# Fitting an antibody to a beta flower protein

The target is a 4-fold beta flower domain-containing protein from Methylobacterium. Its site is made mostly of loops: one extended stretch from the latter half of the sequence, joined by a few residues from nearer the N-terminus.

Target sequence: MIELFDREGREAAFCRDGHSVYLWDGTPAAYIDGDAVYAYSGRLIGWTRDGWISDEAGGRLLFEFDAVGGPEKPRRQTKTTAGPRGTKPAKGTPEPVSPRPAPSRAWSDRSFAELV

The binder is an antibody Fv, made of the variable domains of a heavy chain (HC) and a light chain (LC).

Starting design: VH: QVQLVESGGGVVRPGRSLRLSCAASGFTFSDYIMNWVRQAPGKGLEWVAYIRYVPGVQYYRDSVKGRFTISRDDSKNTLYLQMNSLRTEDTAVYYCARLLFGRSPYDEDVAFLDVWGLGTTVTVSS VL: DIVMTQSPLSLSVTPGEPASISCRSSQSLLEDDDINYLDWYLQKPGHSPQLLIYLASNRASGVPDRFSGSGSGTEYTLKISRVEAEDVGVYYCMQILEVPLTFGQGTKLEIK

All structures and binding effects described here come from computational prediction, not from experiments. Numbering runs sequentially along each chain rather than following an antibody scheme, and binder residues always carry HC or LC.

In the starting model, the antibody's binding loops (CDRs) gather around target K79 to T87, with further contacts to target M1, R16 and D25. Each variant is compared with the reference, meaning the best design so far, which at first is the starting design.

## The light-chain loops and CDR-H3

Problem: LC Y37L replaces a tyrosine in CDR-L1 with leucine. What does this do to binding?

Solution: It is predicted to weaken binding greatly, and the reference stays. LC Y37 rests against target T81 and hydrogen-bonds to the backbone of target A82. Leucine has neither the flat ring nor the hydroxyl, so it plausibly gives up both interactions, though the variant cannot be placed on the target reliably enough to tell.

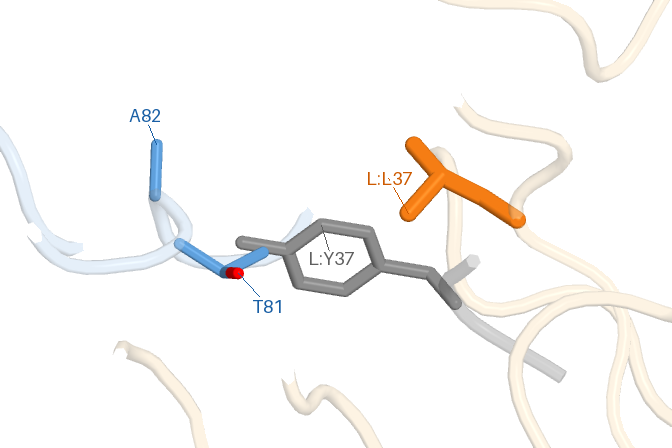
LC Y37L beside target T81 and A82, with the old side chain in gray, the new one in orange and target residues in blue. These views use one predicted model apiece and draw its polar contacts as dashes; the description keeps to bonds found in a majority of the models.

Problem: LC E98Y exchanges a glutamate in CDR-L3 for tyrosine. How does the variant fare?

Solution: It is predicted to bind much more weakly and is dropped. LC E98 lies against target R85 and forms a salt bridge with it, whereas the tyrosine variant yields no trustworthy complex. An aromatic ring can stack on arginine, but this spot appears to need the negative charge.

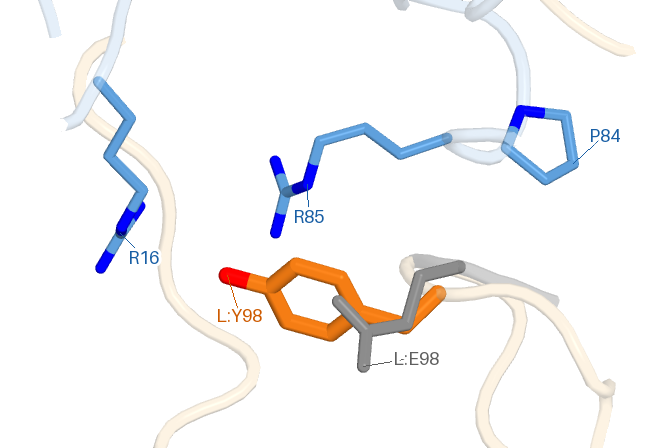
LC E98Y, overlaid on the reference pose, near target R16, P84 and R85.

Problem: HC V110E puts a charged side chain in place of a valine in CDR-H3. What follows?

Solution: The mutation is predicted to be harmless, but it offers no clear gain and is not kept. Both residues hydrogen-bond to target T81 through their own backbone, which probably explains why the side chain matters little. Elsewhere, HC F101 gains contact with target W24, while LC V99 loses contact with target T87.

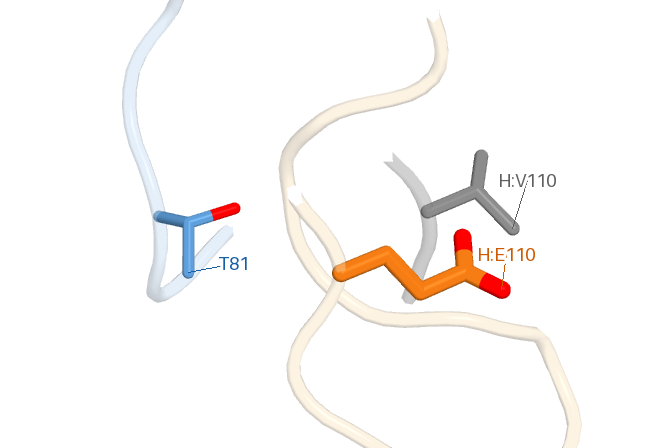
HC V110E next to target T81.

Problem: What happens when LC I96W turns an isoleucine in CDR-L3 into tryptophan?

Solution: Predicted binding weakens sharply, so isoleucine stays. LC I96 only grazes target P84, and with tryptophan the model finds no convincing arrangement of the partners. The double ring may be too large for the available space.

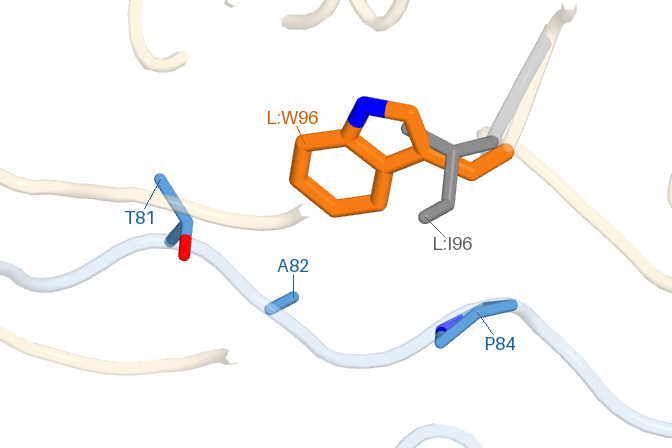
LC I96W, overlaid on the reference pose, with target T81, A82 and P84.

Problem: LC Y37F removes the hydroxyl from the CDR-L1 tyrosine. What is the effect?

Solution: This is predicted to be harmful, though less so than leucine, and tyrosine is retained. The ring still meets target T81, but the hydrogen bond to target A82 is gone. Nearby, LC D32 loses its hydrogen bond to the backbone of target M1, touches target K79 and approaches the like-charged target E3, while LC I35 gains contact with target T81. Together, the two substitutions suggest that ring and hydroxyl both contribute.

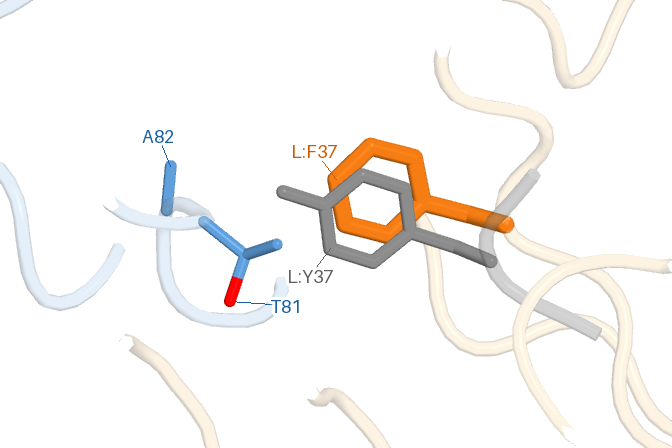
LC Y37F with target T81 and A82.

## The heavy-chain loops

Problem: HC R52S changes an arginine in CDR-H2 to serine. How does binding respond?

Solution: The variant is predicted to bind more tightly and becomes the reference. HC R52 lies against target D25, forms a salt bridge with it and hydrogen-bonds to the backbones of target D25 and P84. Serine offers just a hydrogen bond to target D25, but its neighbors gain contacts: HC Y50 bonds to the backbone of target D25, HC Y53 leans on that residue, and HC V57 meets target T27. LC V99 loses touch with target T87. A shorter side chain may let the loop settle against the target, outweighing the lost salt bridge.

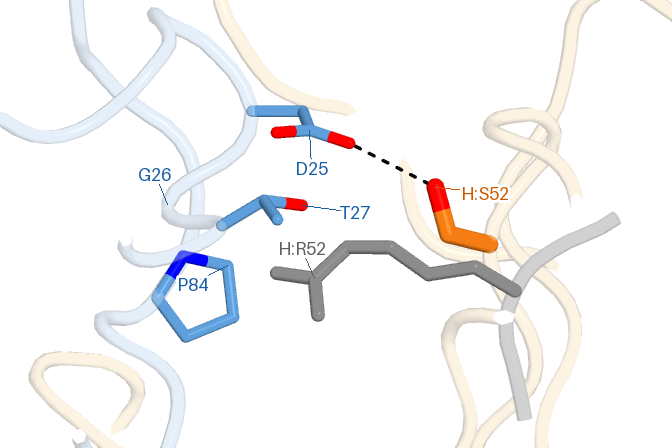
HC R52S among target D25, G26, T27 and P84.

Problem: HC G102H substitutes histidine for a glycine in CDR-H3. How does it compare with the new reference?

Solution: It is predicted to weaken binding severely and is discarded. The backbone of HC G102 hydrogen-bonds to target T81, including a main-chain to main-chain bond. The histidine variant has no dependable bound structure. Where two backbones come this close, there may be no room for a ring.

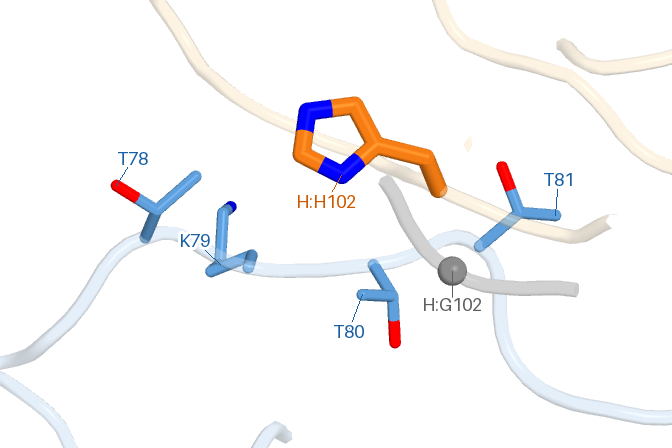
HC G102H alongside target T78, K79, T80 and T81.

Problem: HC G102Q places glutamine at the same position. What is the result?

Solution: Much weaker binding is predicted here too, and glycine remains. The model cannot settle on a complex, so the bonds to target T81 cannot be traced. Since a flexible side chain fares like a rigid one, the cause could be added bulk of any shape, or the loss of a backbone conformation that glycine adopts easily.

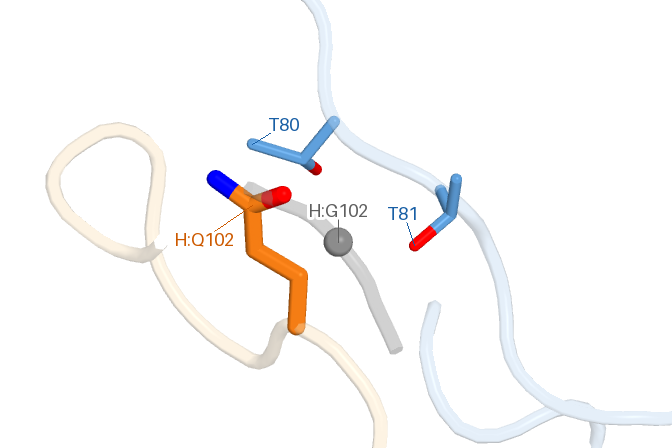
HC G102Q near target T80 and T81.

Problem: HC L99V swaps leucine for valine in CDR-H3. What does the swap do?

Solution: It is predicted to be very harmful and is not carried forward. HC L99 sits against the ring of target P84, while the valine variant's placement is too uncertain to interpret. Valine is also hydrophobic, but it is shorter and branches next to the backbone, so it may fail to reach the proline.

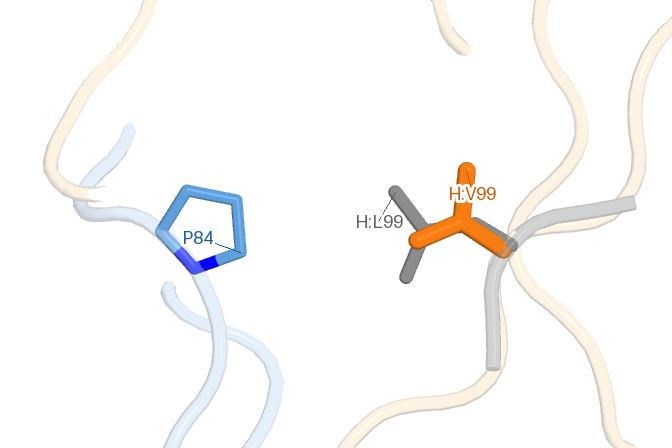
HC L99V beside target P84.

## CDR-L3 and CDR-L1

Problem: LC I96F replaces the CDR-L3 isoleucine with phenylalanine. How does this variant do?

Solution: The mutation is predicted to strengthen binding and joins HC R52S in the reference. Where isoleucine hardly reaches target P84, phenylalanine lies against both target G83 and P84. The gain comes even though HC Y50 loses contacts with target D25 and P84, and HC Y53 leaves target D25. A flat ring suits the exposed surface of a glycine and proline pair, and phenylalanine seems to fill a space that isoleucine underfills and tryptophan overfills.

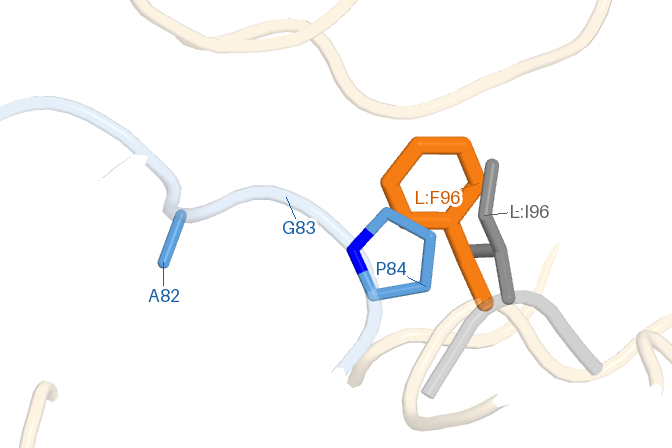
LC I96F with target A82, G83 and P84.

Problem: LC V99A shortens a valine in CDR-L3 to alanine. What comes of it?

Solution: Predicted binding is about the same, and the reference keeps valine. The main-chain hydrogen bond with target R85 survives, but contact with target G86 does not. HC Y50 regains packing and a hydrogen bond at target P84, and HC Y53 returns to target D25. Meanwhile, LC Y37 loses its bond to target A82 and LC E98 its salt bridge with target R85. These changes may roughly cancel.

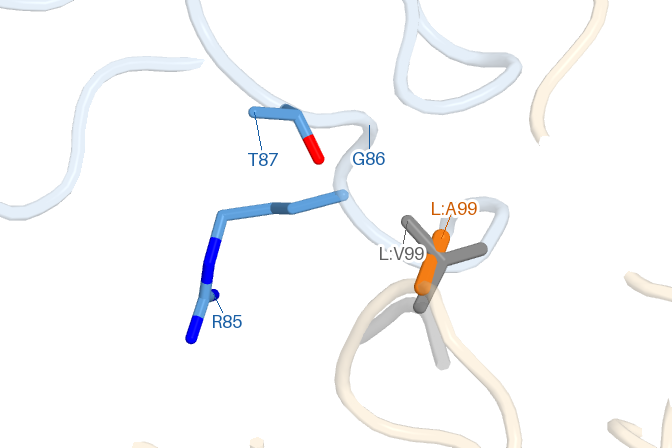
LC V99A next to target R85, G86 and T87.

Problem: What does LC D33W, an aspartate to tryptophan mutation in CDR-L1, do to the design?

Solution: It is predicted to be helpful, and this variant becomes the reference. LC D33 merely brushes target M1, whereas tryptophan hydrogen-bonds to target E3 and rests against both target E3 and K79. The indole offers an NH donor for the glutamate and a broad face for the carbon portions of both side chains. Removing a negative charge near target E3 may also help.

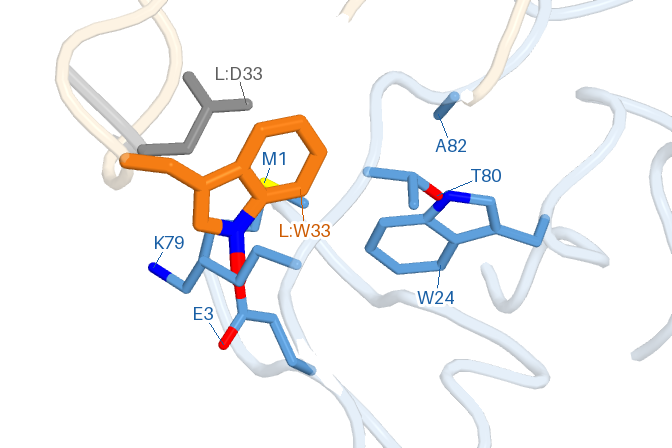
LC D33W among target M1, E3, W24, K79, T80 and A82.

Problem: LC V99A is now made in the reference that carries LC D33W. What is its effect here?

Solution: This time the variant is predicted to bind more weakly, so valine stays. Alanine again keeps the main-chain bond with target R85 and loses contact with target G86. HC Y50 gains packing and a hydrogen bond at target P84, and HC S52 recovers a bond to target D25 that the reference lacks by now. The contacts do not explain the different outcome, but it suggests that tolerance of a mutation can depend on the rest of the design.

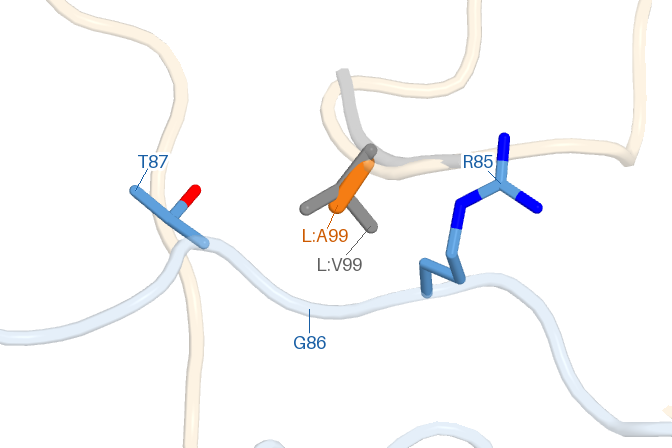
LC V99A with target R85, G86 and T87.

## CDR-H3 and CDR-H2

Problem: HC G102S changes the CDR-H3 glycine to serine. How does it fare?

Solution: It is predicted to weaken binding greatly and is set aside. The backbone hydrogen bond at this position shifts from target T81 to K79. HC D109 and HC V110 also lose their hold on target T81, and LC F96 leaves target G83. New contacts from HC S52 to target D25 and from HC V57 to target T27 evidently do not compensate. As with histidine and glutamine, adding a side chain seems to disturb the loop's fit, even when it is this small.

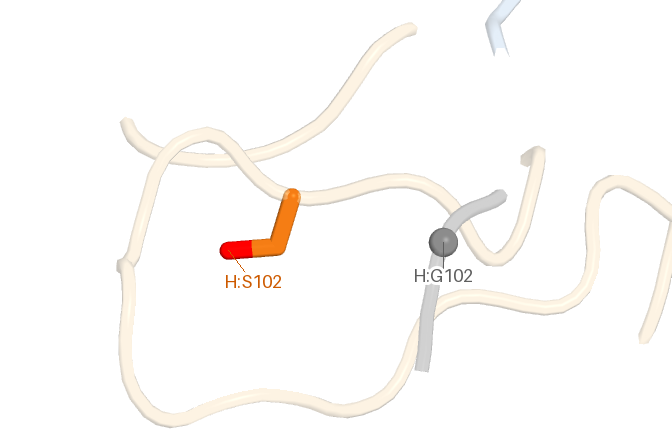
HC G102S, with the reference binder overlaid on the variant's pose and no target residue near enough to draw.

Problem: HC P55M replaces a proline in CDR-H2 with methionine. What happens?

Solution: The variant is predicted to bind far more weakly, and proline is kept. HC P55 has no consistent contact with the target, and the variant gives no reliable complex, so contacts offer no explanation. Proline may be holding the loop in shape.

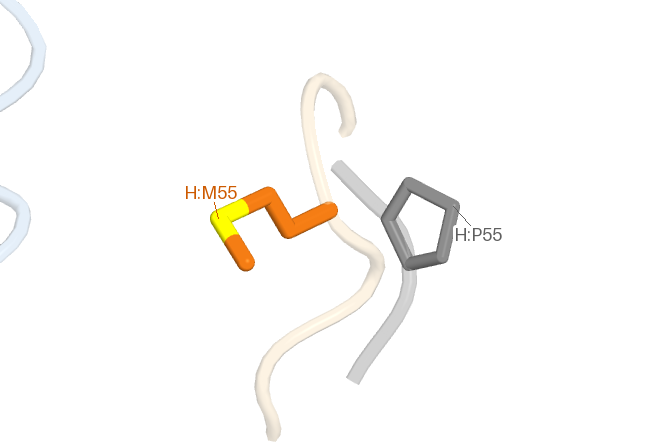
HC P55M, overlaid on the reference pose, with no target residue near enough to draw.

## The whole interface

The best design carries HC R52S, LC I96F and LC D33W. It is predicted to bind much more tightly than the starting design, although confidence in its modelled interface is only moderate.

Final design: VH: QVQLVESGGGVVRPGRSLRLSCAASGFTFSDYIMNWVRQAPGKGLEWVAYISYVPGVQYYRDSVKGRFTISRDDSKNTLYLQMNSLRTEDTAVYYCARLLFGRSPYDEDVAFLDVWGLGTTVTVSS VL: DIVMTQSPLSLSVTPGEPASISCRSSQSLLEDWDINYLDWYLQKPGHSPQLLIYLASNRASGVPDRFSGSGSGTEYTLKISRVEAEDVGVYYCMQFLEVPLTFGQGTKLEIK

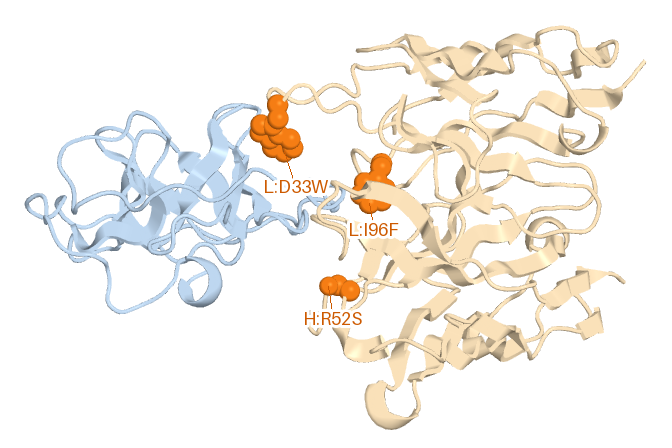
The final complex, with the target in pale blue, the binder in pale orange and the side chains of HC S52, LC W33 and LC F96 as orange spheres.

The predictions favor a binder that follows the target's extended loop closely. Around target T81 and A82, that means glycine at HC 102 and tyrosine, hydroxyl included, at LC 37. HC 110 bonds through its backbone and accepts either valine or glutamate. Target G83 and P84 call for hydrophobic side chains of matched size, with phenylalanine at LC 96 and leucine at HC 99. Target R85 pairs with glutamates at LC 98 and the untested LC 31, and valine is the safer choice at LC 99, beside target G86.

At the edges, the predictions favor tryptophan at LC 33, against target E3 and K79, and serine over arginine at HC 52, although the serine holds no steady contact in the final model. They argue against adding a side chain at HC 102, shortening HC L99, trimming LC Y37, putting tryptophan at LC 96 or trading the charge of LC E98 for a ring. They also favor keeping HC P55, which appears to matter without steadily touching the target.